Substitutions in a minibinder against an AbiEii/AbiGii family nucleotidyl transferase

The surface covered by the binder consisted mainly of helices and connecting loops near the C-terminal end of the target, with hydrophobic side chains lying beside polar and charged ones. The target was an AbiEii/AbiGii toxin family nucleotidyl transferase from an Acidobacteriota bacterium, possibly one domain of it. All structures and binding effects described here came from calculation rather than experiment.

Target sequence: MNLQARIDRYRERGFQQLEAEILVLIEESAAALFTAFPDQLILVGGATLVLFYESPRLSRDLGLLASPTNIPRREEVEDVVRSSIQSIAETLGLGQLEFRKDIESPGFVKQWVLANHKALFSIDLTSIGGNVLEIHIVKKAIASAPEKIVATPSANYLLFQKCETFLNRRHVKARDAFDIHLLLSRGAHLDKNLQAHLERR

Starting binder sequence: MSKKSDKFKFTKKDIEDIKEFFEELKKQAKKKKLTSKKRKKIKEKLKKLRKELKDDNFSDEEVDIFVDVFASYLILLLQ

Here is the predicted structure of the unmutated complex.
């Protein structure tokens, strides 16, 4: 699928031009990362909802989980992403991309992808502990490149995570309630195991 | 992140679909016996959700409908 057709698909879903361009860059970045780091990453967060569940909300966070013993370095992630999207960014008139470190801590690394000093999206890499080995993982194909497969939590697990966040985060966010509704409307449900985990938390 | 670019609004069809199934969801949710601690937690969270929706410029009707249905969701999702 050519670049303009990819942007047009997001525009038809109601995204503005820059938002559609950012989503194409996020999609390419995810595809490149899963190719470069096979079996090391799990795609999470709002990007999964936009890419696989037709969310109408823009998420500017490309969220990734990795094992602490097999986690890419920030610079390796930067190199893979820059190599995959720099020419697309130039074709879109965004110029030379800048990558800016925001947070670098033992369990969480965040960096921004910028064009013309304006943040486009972040790449958020979280180290997961042993308990997250119980995540229900599924494989999803990238719509614009069906041979590119990403690992992501199942819709049921995403629903569980959103419910847990909504019930247990100090500050309530309307976006989490909308995401719960979205996932339910797409057929997600909590099985008895997930319900039991939610109730114990 | 801009709140304007991140906001989601229900379509008229979304509201109509929710209304169609609302009474059955409400009946099922009323049959659930939750601890008083869980009921209090849900009530507190729904109060905050109502405030967030009003801050996002949803109409009073949209807020009332979504919060009522969402309450039923939470009650039914918890066991």
């Amino acid at each position: 699928m050519n670049l303009q057709a990819r942007i047009d698909r997001y525009r038809e879903r109601g995204f503005q031009q820059l938002e559609a361009e950012i989503l194409v860059l996020i999609e390419e970045s995810a595809a490149a990362l899963f190719t470069a780091f096979p079996d090391q990453l799990i795609l999470v967060g709002g990007a999964t909802l936009v890419l696989f569940y037709e969310s109408p909300r823009l998420s500017r966070d490309l969220g990734l989980l990795a094992s602490p013993t097999n986690i890419p370095r920030r610079e390796e992630v930067e190199d893979v992403v820059r190599s995959s999207i720099q020419s697309i960014a130039e074709t879109l008139g965004l110029g030379q991309l800048e990558f800016r470190k925001d947070i670098e801590s033992p369990g969480f690394v965040k960096q921004w992808v910028l064009a013309n000093h304006k943040a486009l999206f972040s790449i958020d890499l979280t180290s997961i502990g042993g308990n997250v080995l119980e995540i229900h993982i599924v494989k999803k194909a990238i719509a614009s490149a069906p041979e590119k497969i990403v690992a992501t939590p199942s819709a049921n697990y995403l629903l569980f995570q959103k419910c847990e966040t909504f019930l247990n985060r100090r500050h309530v966010k309307a976006r989490d309630a909308f995401d719960i509704h979205l996932l339910l409307s797409r057929g997600a449900h909590l099985d008895k195991n997930l319900q039991a985990h939610l109730e114990r938390r | 992140m801009s709140k304007k670019s991140d906001k989601f609004k229900f379509t008229k069809k979304d509201i109509e679909d929710i209304k169609e199934f609302f009474e059955e969801l409400k009946k099922q949710a009323k049959k659930k016996k939750l601890t008083s601690k869980k009921r209090k937690k849900i009530k507190e969270k729904l109060k905050k959700l109502r405030k967030e929706l009003k801050d996002d410029n949803f109409s009073d009707e949209e807020v009332d409908i979504f919060v009522d249905v969402f309450a039923s969701y939470l009650i039914l999702l918890l066991q």

The binder had 79 residues and four helices. Each candidate carried substitutions in the template, the best binder so far, and was compared with it.

The first candidate changed glutamate 52 to phenylalanine in helix 3, where the glutamate grazed the target's Val172 and Ala174. Predicted affinity fell sharply, and the model could no longer place the binder reliably. Despite its slight contact, this position may have needed the acid or lacked room for a ring.

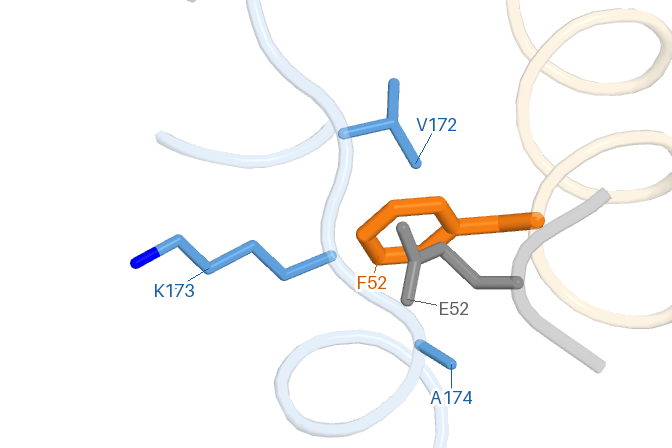
Glutamate 52 to phenylalanine near target Val172, Lys173 and Ala174, with the old side chain gray, the new one orange and target residues blue. Each close-up shows one of several predicted models, with close polar atoms joined by dashes; the discussion ignores those that don't recur across predictions.

Leucine 49 to glutamine was paired with phenylalanine 66 to tyrosine. The leucine, in helix 3, lay against target Phe166, Ala174 and Ala177, and the phenylalanine, in helix 4, against Ala177, Phe178 and His181. The modelled interaction became much weaker, with no dependable binding position. Both substitutions put polar groups on a largely hydrophobic patch, and either could have been responsible.

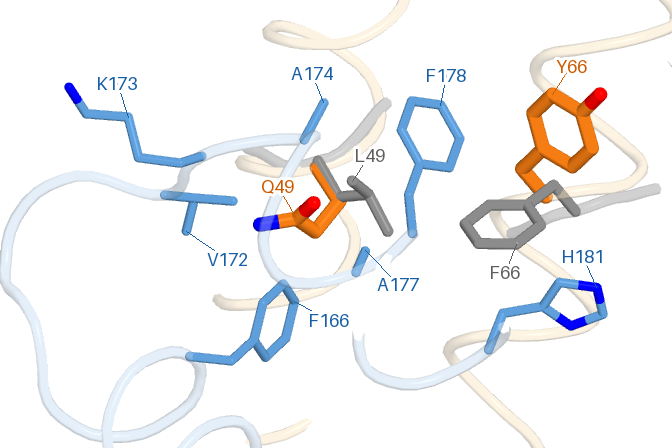
Leucine 49 to glutamine and phenylalanine 66 to tyrosine, overlaid on the template near target Phe166, Ala177 and Phe178.

Another candidate combined aspartate 6 to lysine, phenylalanine 8 to glycine and lysine 48 to glycine. Asp6 brushed target Arg57 and Leu58, Phe8 rested on Phe178 from a loop, and Lys48 touched Val172 and hydrogen-bonded to the Arg170 backbone. Predicted affinity was essentially unchanged, and the template stayed. Lys6 made no lasting contact and the glycines kept only traces, while binder Glu52 gained target Lys173 and binder Phe66 lost His181. The three original side chains thus appeared dispensable.

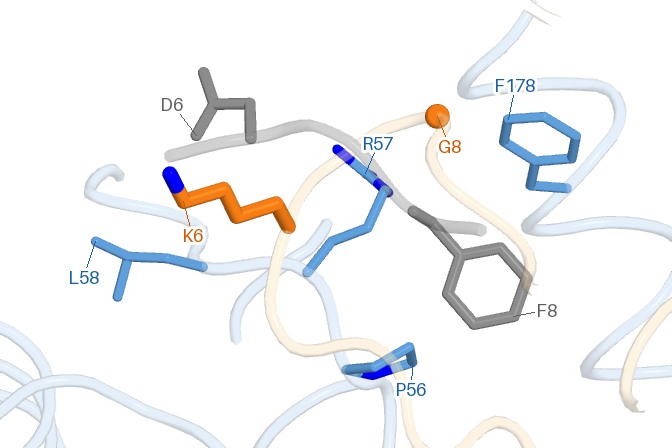
Phenylalanine 8 to glycine and aspartate 6 to lysine near target Arg57, Leu58 and Phe178.

Lysine 41 to leucine was tested with valine 69 to leucine. Lys41, in helix 3, touched target Leu167 and hydrogen-bonded to Asn168, whereas Val69, in helix 4, had no steady contact. Predicted affinity rose, and this candidate became the template. Leu41 kept Leu167 without the hydrogen bond and Leu69 grazed His181, although binder Ile18 and Leu49 lost packing on His181 and Ala174, respectively. Leucine may have suited Leu167 better than a charged side chain did, but neither substitution was tested alone.

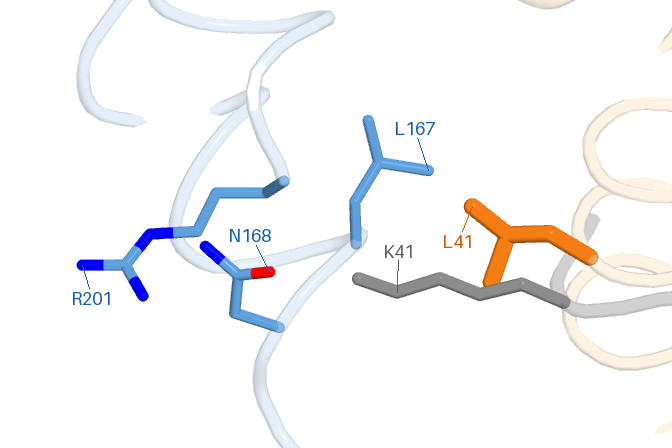
Lysine 41 to leucine near target Leu167, Asn168 and Arg201.

Phenylalanine 8 to tyrosine and phenylalanine 66 to alanine altered two rings that both met target Phe178 and His181. Phe8 also reached Pro56, and Phe66 covered Ala177. By the model, this candidate was far less likely to bind, and its placement was uncertain. Alanine could have left a cavity in the interface, though the pairing left the cause open.

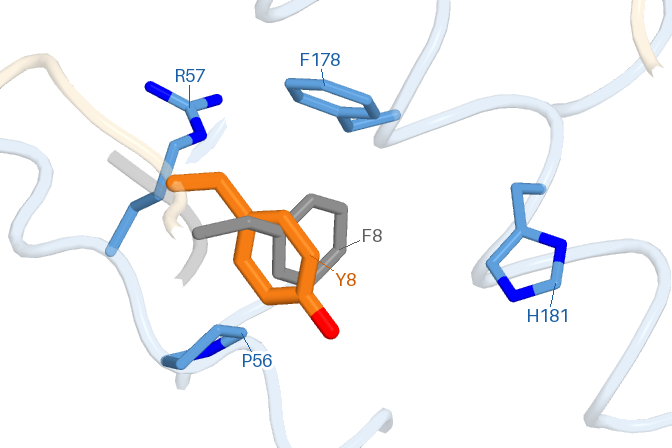
Phenylalanine 8 to tyrosine near target Pro56, Arg57, Phe178 and His181.

Phenylalanine 58 to tyrosine, leucine 74 to phenylalanine and leucine 77 to phenylalanine came together. Phe58, in a loop, touched target Phe178. In helix 4, Leu74 touched Phe166, and Leu77 met Leu184 and Leu190 and made a backbone hydrogen bond to Gln195. Predicted affinity dropped steeply. Both new phenylalanines reached Cys163, with Phe74 adding Leu167 and Phe77 adding Leu198, but Tyr58 only skimmed Phe178 and binder Leu41 lost Leu167. The added bulk may have disturbed the fit despite making more contacts.

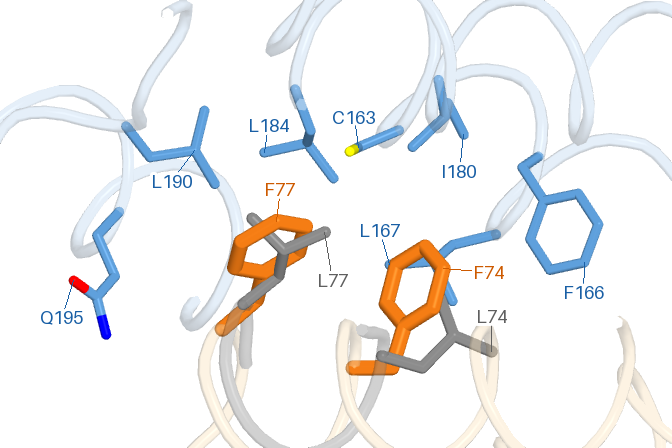
Leucine 74 to phenylalanine and leucine 77 to phenylalanine near target Cys163, Phe166, Leu184 and Leu190.

Leucine 49 to proline replaced a side chain that, in this template, sat against target Val172 and Ala177. The modelled interaction weakened greatly, and no reliable complex emerged. Proline probably removed needed packing and may also have distorted helix 3.

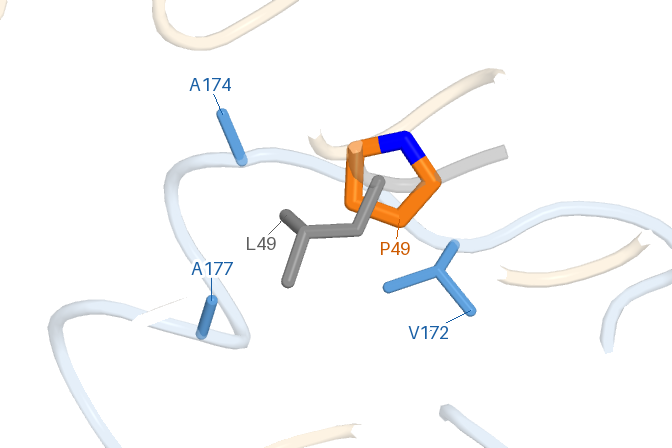
Leucine 49 to proline near target Val172, Ala174 and Ala177.

The next candidate carried phenylalanine 8 to tryptophan, leucine 41 to isoleucine and leucine 77 to serine. The old residues contacted the target around Phe178, at Leu167, and at Leu184 and Leu190, respectively. Binding became much less likely by the model, which found no trustworthy arrangement. Serine's poor match to the target leucines was one plausible cause, inseparable from the other two changes.

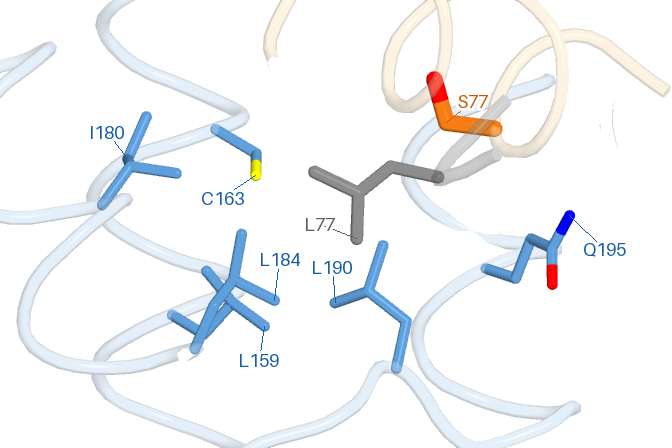
Leucine 77 to serine near target Leu184, Leu190 and Gln195.

Phenylalanine 8 to tyrosine was then made alone, at the ring touching target Pro56, Phe178 and His181. The modelled interaction grew stronger, and the substitution entered the template. Tyr8 lay against Arg57 and Phe178, and binder Phe10 also gained Phe178. A ring with a polar tip may have suited this boundary between charged and aromatic residues. The result also implicated alanine 66 in the earlier paired loss.

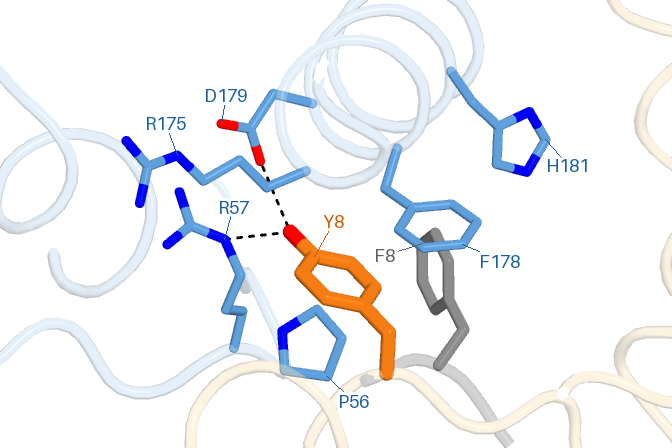
Phenylalanine 8 to tyrosine near target Pro56, Arg57 and Phe178.

Lysine 45 to tryptophan accompanied glutamate 52 to tyrosine and phenylalanine 70 to isoleucine. Lys45, in helix 3, hydrogen-bonded to the backbone of target Phe166, Leu167 and Arg169. Glu52 grazed Val172 and Ala174, and Phe70, in helix 4, covered Phe166, Ala177 and Ile180. Predicted affinity fell heavily, leaving the binder's position unresolved. Tryptophan could hardly have reproduced lysine's hydrogen bonds, but a ring at position 52 had already been costly alone.

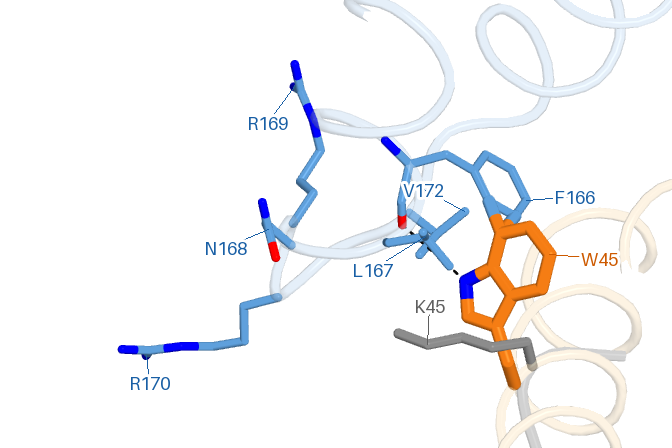
Lysine 45 to tryptophan near target Phe166, Leu167 and Arg169.

Lysine 7 to arginine, glutamate 52 to lysine and phenylalanine 70 to tyrosine followed. Lys7, in a loop, had no regular target contact, Glu52 lay lightly on Val172 and Ala174, and Phe70 met Phe166, Ala177 and Ile180. The modelled interaction was far weaker and had no well-defined geometry. Reversing the charge near target Lys173, or burying a hydroxyl at position 70, could have explained this.

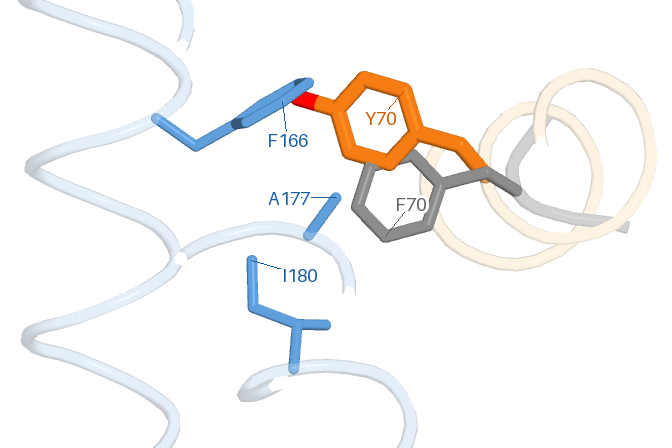
Phenylalanine 70 to tyrosine, overlaid on the template near target Phe166, Ala177 and Ile180.

Phenylalanine 22 to tyrosine and leucine 25 to lysine, at helix 2 positions without steady target contact, were combined with phenylalanine 58 to tyrosine, whose ring touched target Phe178. The model rated this candidate more likely to bind, and all three were carried forward. Tyr58 kept Phe178, the other two stayed off the interface, and binder Leu76 lost a backbone hydrogen bond to Gln195. These contacts did not explain the gain. Tolerance of Tyr58 did suggest that the earlier loss involving it arose at position 74 or 77.

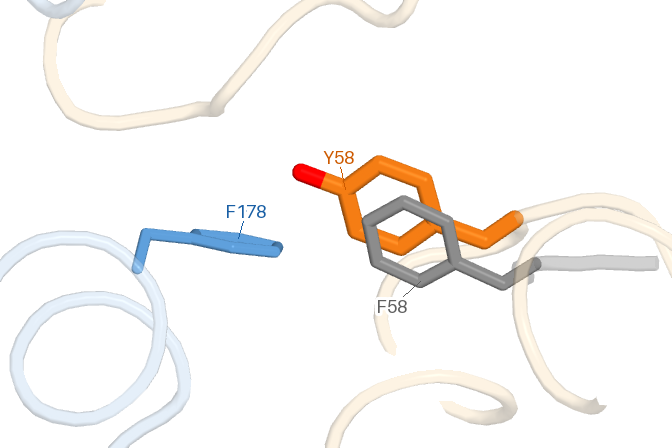
Phenylalanine 58 to tyrosine beside target Phe178.

Serine 5 to valine, lysine 37 to arginine and leucine 49 to valine were made together. Ser5 skimmed target Arg57 and Leu58, Lys37 skimmed Arg201, and Leu49 was seated on Val172, Ala174 and Ala177. Predicted affinity declined sharply, and no convincing placement remained. Valine may have been too short to fill leucine's place, consistent with the other losses at position 49, although it was not isolated.

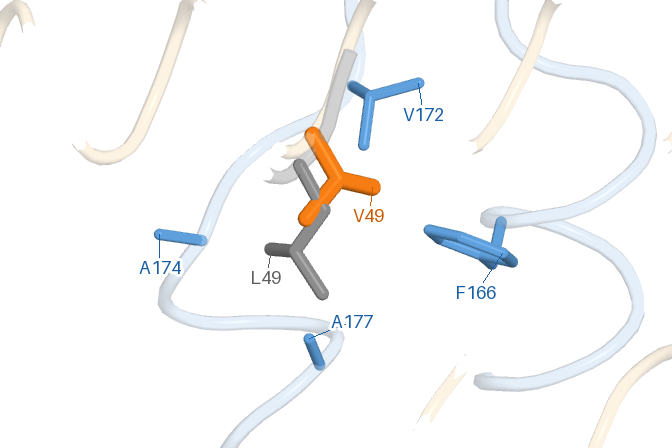
Leucine 49 to valine near target Phe166, Val172, Ala174 and Ala177.

Glutamine 79 to alanine shortened the binder's terminal residue, which lightly touched target Gln195 and Glu199. The modelled interaction held steady, and the template was retained. Ala79 made a backbone hydrogen bond to Gln195, suggesting that the side chain mattered little.

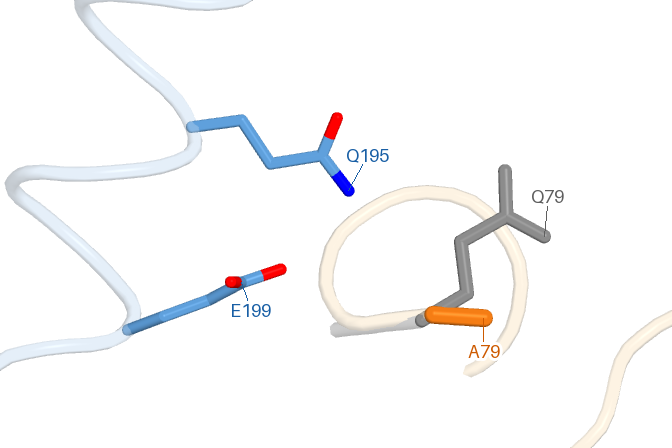
Glutamine 79 to alanine near target Gln195 and Glu199.

Lysine 45 to arginine was combined with lysine 48 to glutamate and glutamine 79 to serine. The lysines bonded to the target backbone between Phe166 and Arg170, and Gln79 grazed Gln195 and Glu199. Predicted affinity stayed about level, so none was adopted. Arg45 kept the bonds to Phe166 and Arg169, Glu48 bonded to the Val172 backbone, and Ser79 remained marginal. Arginine apparently could serve as the hydrogen-bond donor at position 45.

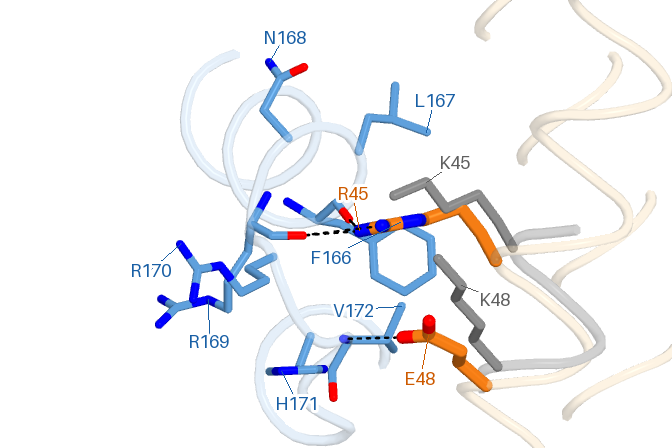
Lysine 45 to arginine and lysine 48 to glutamate near target Phe166, Arg169, Arg170 and Val172.

Tyrosine 73 to glutamate replaced a helix 4 ring that hydrogen-bonded to target His181 and lay against it and Leu184. By the model, binding was about equally likely, and the template stood. Glu73 preserved these contacts, suggesting that reach and a hydrogen-bonding tip mattered more than the ring.

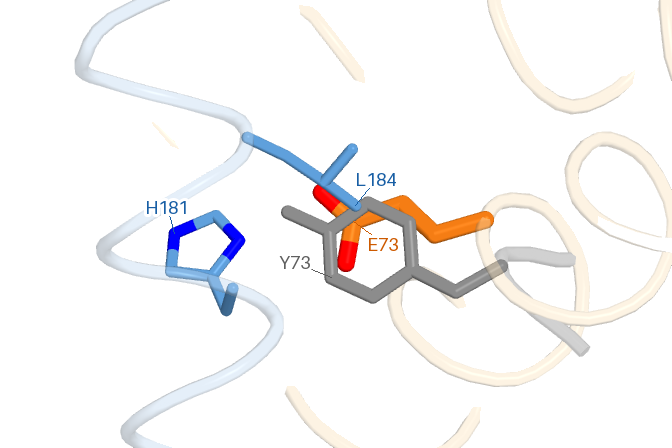
Tyrosine 73 to glutamate near target His181 and Leu184.

Isoleucine 18 to phenylalanine and serine 72 to valine were tested together with tyrosine 73 to glutamate. Ile18, in helix 2, brushed target His181, Ser72 had no lasting contact, and Tyr73 engaged His181 and Leu184. Predicted affinity rose, making this the template. Phe18 settled against His181, Val72 stayed off the interface, and Glu73 kept its contacts. Since Glu73 alone had been neutral, the gain probably involved the new ring, better helix formation by valine, or the combination.

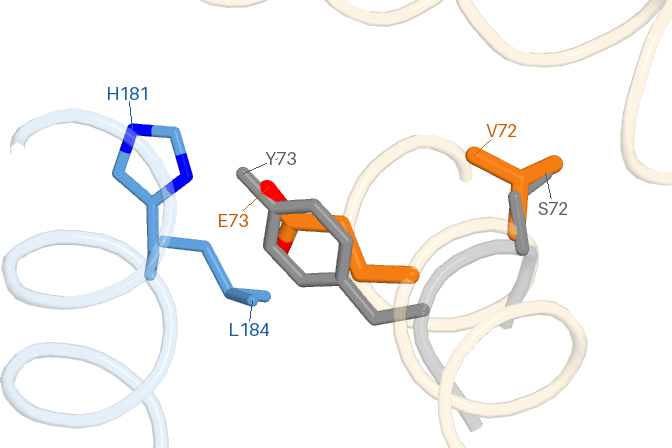
Tyrosine 73 to glutamate and serine 72 to valine, with target His181 and Leu184.

This candidate was the best overall, with a confidently modelled interface and far higher predicted affinity than the starting binder. Its substituted residues were Tyr8, Phe18, Tyr22, Lys25, Leu41, Tyr58, Leu69, Val72 and Glu73.

Final binder sequence: MSKKSDKYKFTKKDIEDFKEFYEEKKKQAKKKKLTSKKRKLIKEKLKKLRKELKDDNYSDEEVDIFVDLFAVELILLLQ

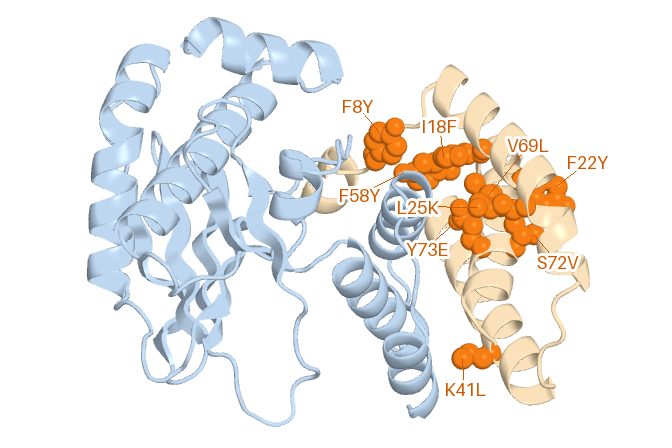
The final complex, with the target pale blue, the binder pale orange and side chains differing from the start as orange spheres.

The predictions favored a closely fitted hydrophobic center, with binder Leu49, Phe66 and Phe70 covering the target patch around Phe166, Ala177 and Phe178, flanked by leucines at binder positions 41 and 77. They favored aromatic rings around target Phe178 and His181, most clearly tyrosine at binder position 8. Lysine or arginine at binder position 45 suited the target backbone near Arg169, and glutamate or tyrosine at position 73 suited His181. Binder positions 48 and 79 were permissive. The changes to avoid were replacing Glu52 or Leu49 and, on evidence from combined substitutions only, shrinking or adding polarity to Phe66 or Phe70 and crowding positions 74 and 77 with rings.